Designing a minibinder against a Bacillales protein-tyrosine-phosphatase

Target phosphatase: MIRVLFICLGNICRSPMAEAIFRHIVTNNNLQDQFTIDSAGLGTWHIGNPPHQGTRKILDEKQISYEGQKARKIEAEDGEKFDYIIAMDQQNIDELQSIRQKHPDVVVKKLLDFVPDAKEANVPDPYFAGNFDYTYELVEAGCQQLFNYIEEQHHLDD

Starting binder, 66 residues: QSFEEQKREYLNIIEALMQAVKMYRRLAEETGDPKYIRKLKETQVLAKKYMQQHVRLLVDEERRNQ

Predicted complex (target, then binder):
Amino acid sequence: MIRVLFICLGNICRSPMAEAIFRHIVTNNNLQDQFTIDSAGLGTWHIGNPPHQGTRKILDEKQISYEGQKARKIEAEDGEKFDYIIAMDQQNIDELQSIRQKHPDVVVKKLLDFVPDAKEANVPDPYFAGNFDYTYELVEAGCQQLFNYIEEQHHLDD
Amino acid sequence: QSFEEQKREYLNIIEALMQAVKMYRRLAEETGDPKYIRKLKETQVLAKKYMQQHVRLLVDEERRNQ
């Protein structure tokens, strides 16, 4: 079982988008039974809310399911429950250092760290900027590269 | 100031800023007046700063209690 957690500030824009896209990729590769996929936020302001309307709109357009996704806050126990904790930007990483130190076996990296020669180091937060199409482009590319990395590391070839 | 007082203070400020973001967004859409676009952007920047500071406060307290 490969356990992947996506993290952003509020868990309504970027990390639920990444969760939905990554689950879609895994399902399209018939690997859904080998993955646990989730997302959480660093803050508490949106707990219980579905993905932001902008995230829902772009996922609907791409025919990607976000069924049952609701915002939650990251917990210390997540460091025990996940193999990969994937953040959207450097500020997310900075706030994860306690989990990183306590759980050195957990891969804690930014999503775009997996993209070779990435033009962006960070996925910008569309909650404030409003650019959900660009966010989708970056997140989709990152999720595909993360999947390729995990597939190789865990020998998931058919 | 205690952790619980700081935590509550940040949440009150963040809630007020989130309501202001909603208000300025609505006014910008309804009026087309560029002053509301400017207010929206200023409020969003401030909201982001307080949200990030609130997260830092929570993380620092969790570390202190471990």

The site combined target loops, bearing L42, W45 and K73, with helices bearing Q91, E95 and F128. Binder I14, on helix 1, lay against target W45. From helix 2, binder K48, M51 and V55 made packing contacts, while Q52 and H54 hydrogen-bonded to target Q91 and W45, respectively. Salt bridges joined binder R56 to target E95 and binder E62 to target K73.

All structures and binding changes here were computed, and none was confirmed by measurement. Each candidate was made from the reference, the best binder so far, and its mutations were carried forward only if it replaced that reference.

1. K7D changed a helix 1 residue with no steady target contact, and Q52E changed the helix 2 partner of target Q91. The predicted effect on binding was favorable, and this candidate became the reference. D7 made no steady contact either, and E52 only grazed target Q91, without the hydrogen bond. The contacts did not explain the gain, though both mutations made the binder more negative.

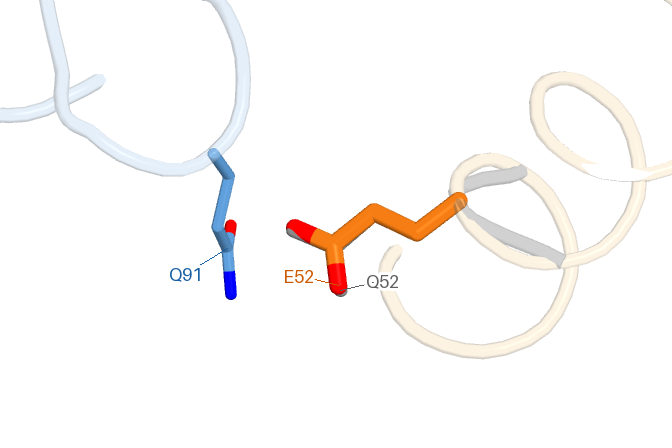
Q52E beside target Q91, with the old side chain gray, the new one orange and the target blue. These views use one predicted model apiece and draw its polar contacts as dashes; some don't hold up in repeat predictions, and the text doesn't count them.

2. K41Q, V45A and A47L all fell on helix 2, where K41 and V45 had no stable partner and A47 brushed target F128. The mutant was expected to bind far less avidly than the reference. No reliable binding pose emerged, so contacts could not show which mutation was responsible.

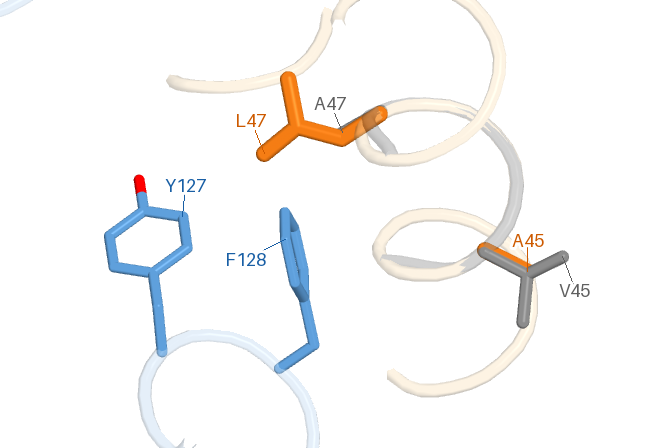
A47L and V45A, laid onto the reference pose near target Y127 and F128.

3. M51V, E52S and V55H came together. M51 had rested on target W45 and F128, E52 had grazed target Q91, and V55 had nestled against target L42, W45 and E95. With these mutations, modelled engagement was severely impaired. The binder could not be placed with confidence. Shortening methionine and exchanging valine for a larger, polar ring may have spoiled the fit around target W45.

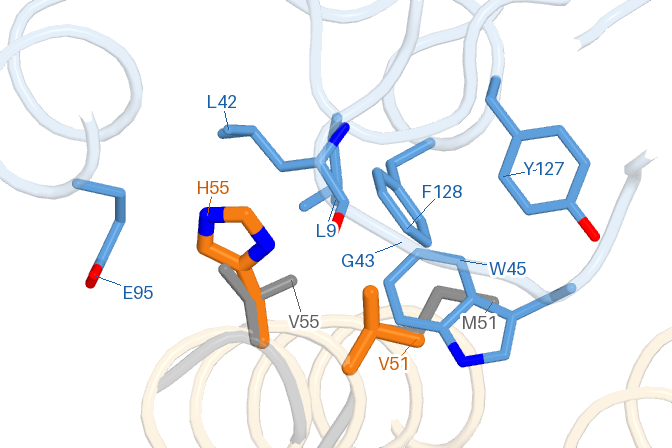
V55H and M51V on the reference pose, with target L42, W45, E95 and F128.

4. E52D shortened the acid beside target Q91, and R56K altered the salt-bridge partner of target E95. Consider that both kept their charge: the pair nevertheless hurt predicted binding badly. The pose was uncertain, but reach and hydrogen-bond geometry may have mattered, since lysine cannot reproduce arginine's two-pronged grip on a carboxylate.

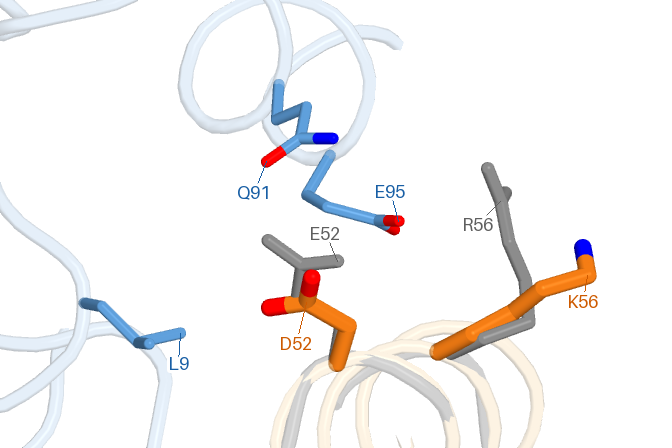
E52D and R56K on the reference pose, with target L9, Q91 and E95.

5. L58N, E62M and Q66D changed the end of helix 2 and the following loop. L58 had lightly touched target L42, T44 and K73, Q66 had brushed target S98, and E62 had no steady contact in this reference. What they produced was weaker predicted binding. None of the new residues held a contact, although binder E52 now leaned on target Q91. The light peripheral contacts may have been worth something.

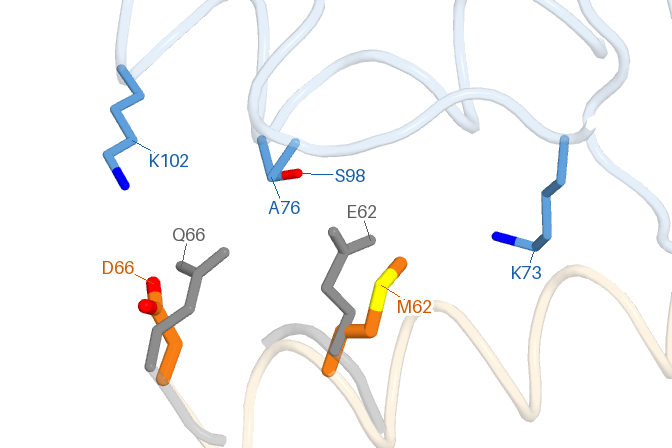
Q66D and E62M with target K73, A76, S98 and K102.

6. K48G removed a side chain lying on target F128, and V59K replaced a helix 2 valine resting on target E95. The variant showed a large loss of predicted affinity and had no dependable pose. Glycine offers no side chain to cover an aromatic ring and tends to loosen helices, which could have contributed alongside V59K.

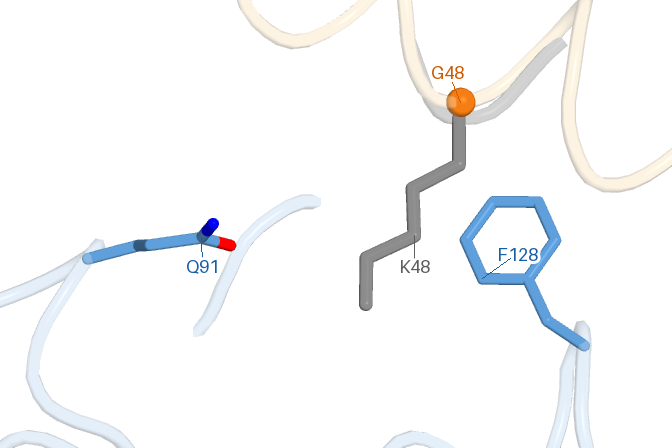
K48G on the reference pose, with target Q91 and F128.

7. I14L changed the helix 1 contact with target W45, and R56K again replaced the arginine paired with target E95. The computed effect on binding was strongly detrimental. L14 still met target W45, now joined by binder M18, but K56 scarcely reached target E95. The lost salt bridge was the likelier cause, consistent with candidate 4, though R56K was never tested alone.

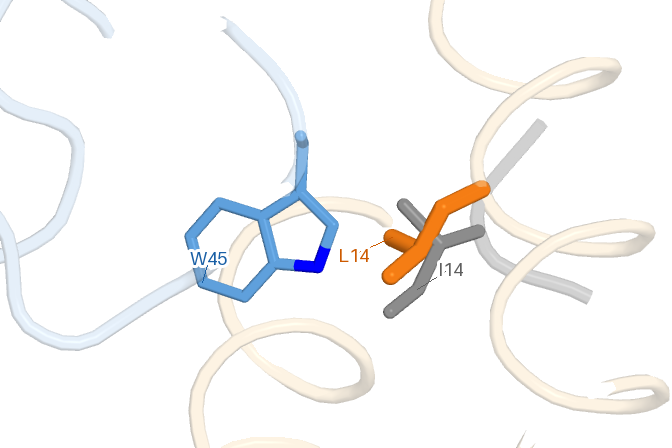
I14L beside target W45.

8. Q44I, H54I and V55R altered helix 2. Q44 had skimmed target Y127 and F128, H54 had both packed against and hydrogen-bonded to target W45, and V55 had sat among target L42, W45 and E95. This mutant was predicted to bind much less avidly, and its placement was unresolved. Isoleucine could not supply histidine's hydrogen bond, and arginine was perhaps too large for the valine's space despite the nearby acid.

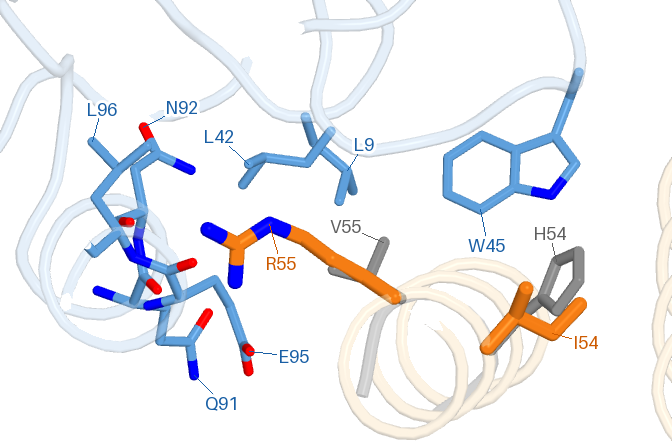
V55R and H54I on the reference pose, with target L42, W45 and E95.

9. M18I, K48V and Q66Y replaced, respectively, a helix 1 contact with target H46, the packing against target F128 and a faint touch on target S98. Once the binder took them on, its predicted engagement was greatly impaired. No trustworthy pose was found. Isoleucine and valine branch near the backbone and may have lacked the reach of methionine and lysine.

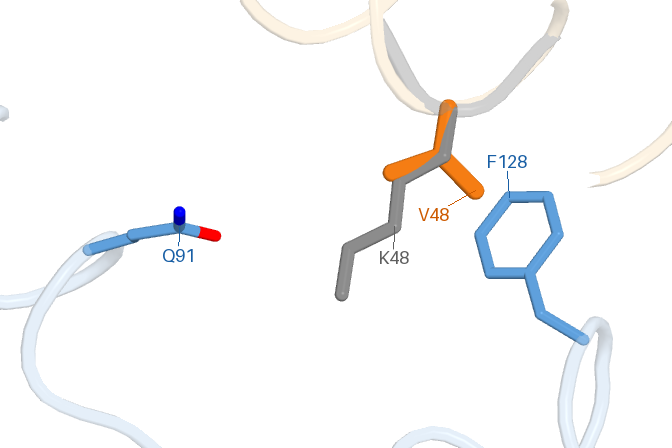
K48V on the reference pose, with target Q91 and F128.

10. Take next I14M, K48E and R56Y, at positions that had met target W45, F128 and E95, respectively. They hurt modelled binding severely and left the pose in doubt. Tyrosine could not form a salt bridge with target E95, a plausible cost, but the charge reversal at binder position 48 and the more flexible residue at 14 may have added to it.

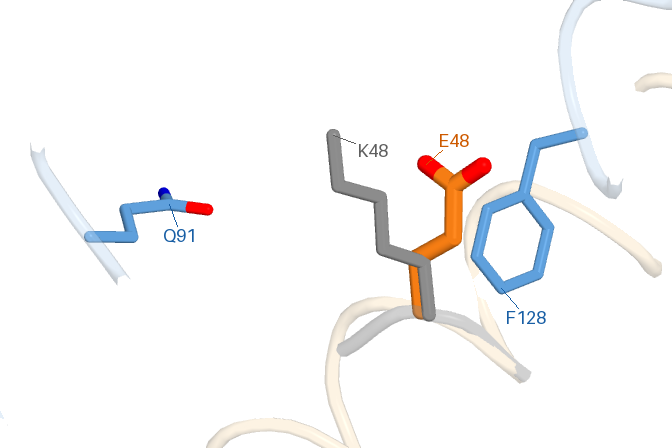
K48E on the reference pose, with target Q91 and F128.

11. K48M changed the lysine on target F128, and V55H changed the valine against target L42, W45 and E95. What resulted was far weaker predicted binding, with no convincing pose. Methionine roughly preserves lysine's long nonpolar stem, so suspicion fell on histidine, shared with candidate 3, although the missing positive charge could also have mattered.

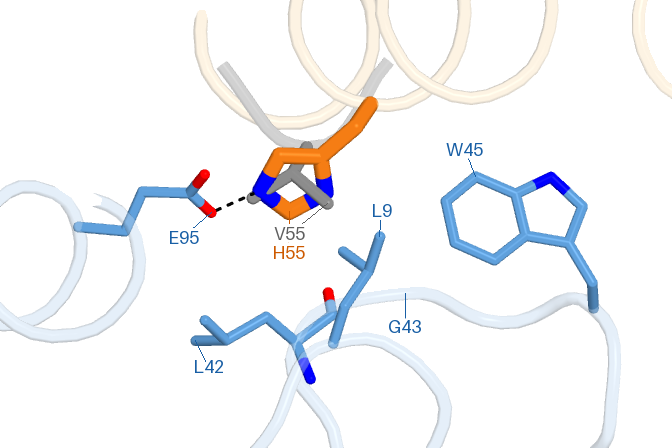
V55H among target L9, L42, G43, W45 and E95.

12. K48I, E52Y and V55E replaced the residue on target F128, the light contact with target Q91 and the valine beside target L42, W45 and E95. Predicted affinity fell steeply, and the binder's position was uncertain. In the reference arrangement, E55 would have brought a negative charge next to nonpolar side chains and another acid, probably a poor match.

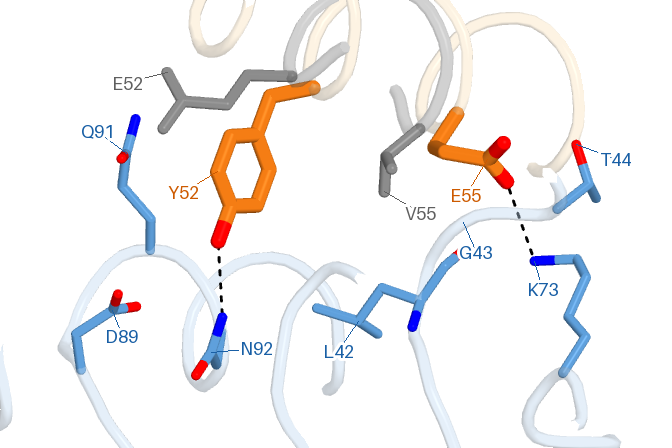
V55E and E52Y with target L42, K73, D89 and Q91.

13. A47W, L58W and Q66Y put aromatic rings at lightly engaged positions. A47 had brushed target F128, L58 had grazed target L42, T44 and K73, and Q66 had skimmed target S98. The predicted effect on binding was detrimental. Yet W47 packed against target Y127 and F128, W58 against target T44 and K73, and Y66 against target K102. Binder Q44 also gained a hydrogen bond to the target F128 backbone, and binder M51 reached target Y127. These added contacts did not explain the loss.

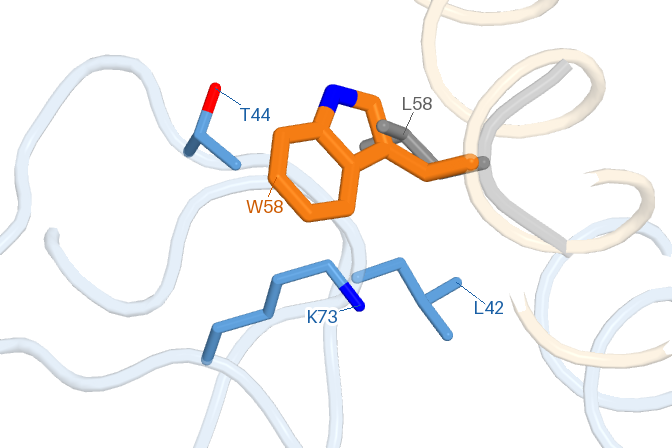
L58W with target L42, T44 and K73.

14. K48H placed a ring where lysine had met target F128, and V55L enlarged the residue against target L42, W45 and E95. The mutant was expected to bind far less avidly, and no credible pose appeared. Since leucine is also nonpolar, size or shape may have mattered at binder position 55, but K48H could equally have been responsible.

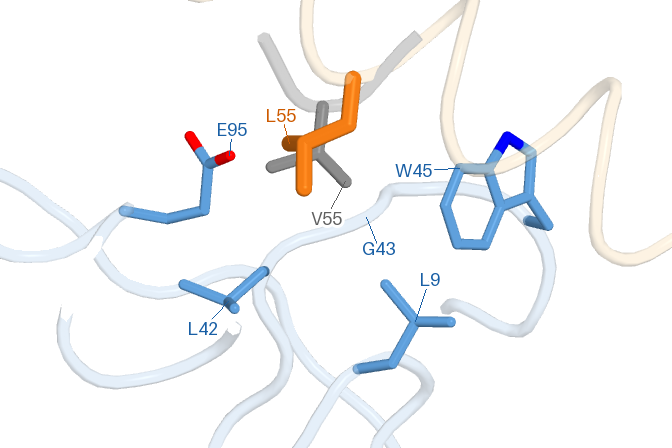
V55L among target L9, L42, G43, W45 and E95.

15. V45A, A47L and E52Q changed a residue without a steady partner, one brushing target F128 and one grazing target Q91. With these mutations, predicted engagement was greatly enhanced, and the candidate became the reference. L47 settled against target F128, Q52 regained its hydrogen bond to target Q91, and A45 held no contact. Binder Q44 hydrogen-bonded to the target F128 backbone, and binder M51 reached target Y127. Nonpolar cover for the ring plausibly worked together with the restored amide. Candidate 2 had also carried V45A and A47L, but with Q41 and E52, so their value apparently depended on context.

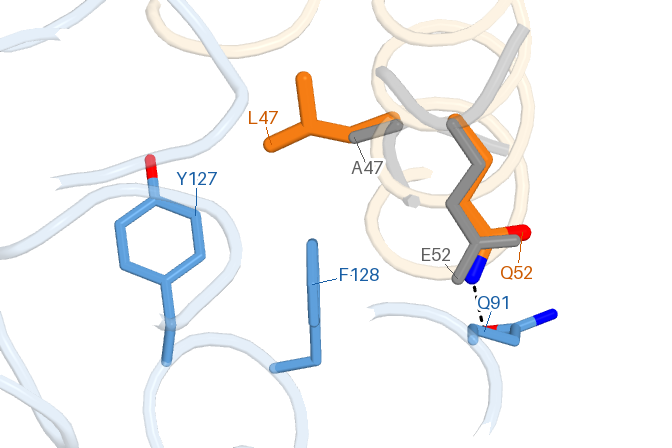
A47L and E52Q with target Q91, Y127 and F128.

16. M51I changed a methionine now touching target L9, W45, Y127 and F128, and L58R changed a leucine resting on target K73. The pair hurt predicted binding badly, leaving no reliable pose. Branched isoleucine may have fitted poorly where flexible methionine had reached, and arginine would have brought a positive charge toward the target lysine.

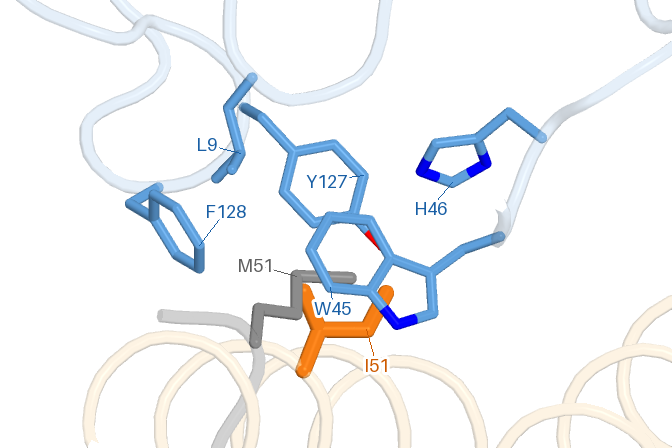
M51I with target L9, W45, H46, Y127 and F128.

17. M18F and A20S lay on helix 1, where M18 had lightly touched target H46 and Y127 and A20 had no lasting contact. What they produced was much weaker modelled binding. With the pose unresolved, the cause was unclear. A rigid ring might have crowded the interface, or serine might have weakened the helix.

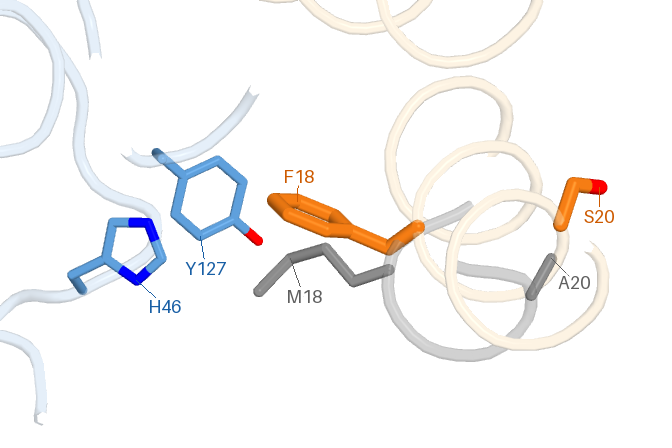
M18F and A20S with target H46 and Y127.

18. L11V, M51I and E62L spanned both helices. L11 had brushed target T44 and W45, M51 had lain among target L9, W45, Y127 and F128, and E62 had formed a salt bridge with target K73 in this reference. The variant showed a large drop in predicted affinity. I51 kept only target L9 and W45, V11 grazed target T44, and L62 traded the salt bridge for packing against target E75 and A76. Binder Q52 lost its hydrogen bond to target Q91. The lost aromatic and polar contacts probably outweighed new packing by binder M18 on target W45 and H46 and by binder L58 on target T44.

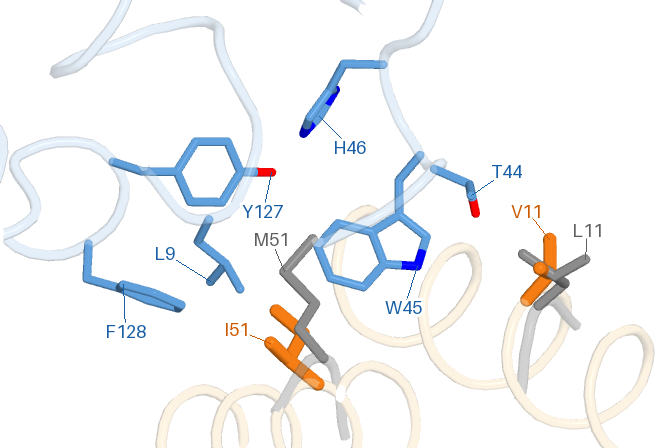
M51I and L11V with target L9, T44, W45, Y127 and F128.

The best design was candidate 15, which differed from the start by K7D, V45A and A47L. It had a confidently modelled interface and was predicted to bind far better than the starting binder.

Final binder: QSFEEQDREYLNIIEALMQAVKMYRRLAEETGDPKYIRKLKETQALLKKYMQQHVRLLVDEERRNQ

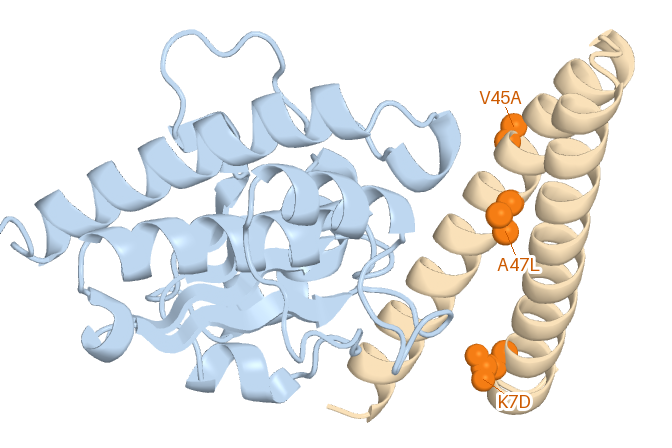
The final complex, with the target pale blue, the binder pale orange and the side chains from K7D, V45A and A47L as orange spheres.

The predictions favored a binder that covered two aromatic patches. Around target W45, they favored nonpolar I14, a hydrogen-bonding ring at H54 and compact V55. At target F128, they favored medium-sized, nonpolar L47, the long side chain of K48 and an amide at Q44 to bond to the backbone. Flexible, unbranched binder M51 linked the patches. Polar pairs completed the interface, with binder Q52, R56 and E62 meeting target Q91, E95 and K73, respectively, while binder L58 also packed against that lysine.

The predictions disfavored candidates with branching at binder position 51, larger or charged residues at 55, replacements for K48 or R56, or bulky rings added at the edges, even when contacts increased. Because mutations always came in groups, these preferences for individual positions remained inferences.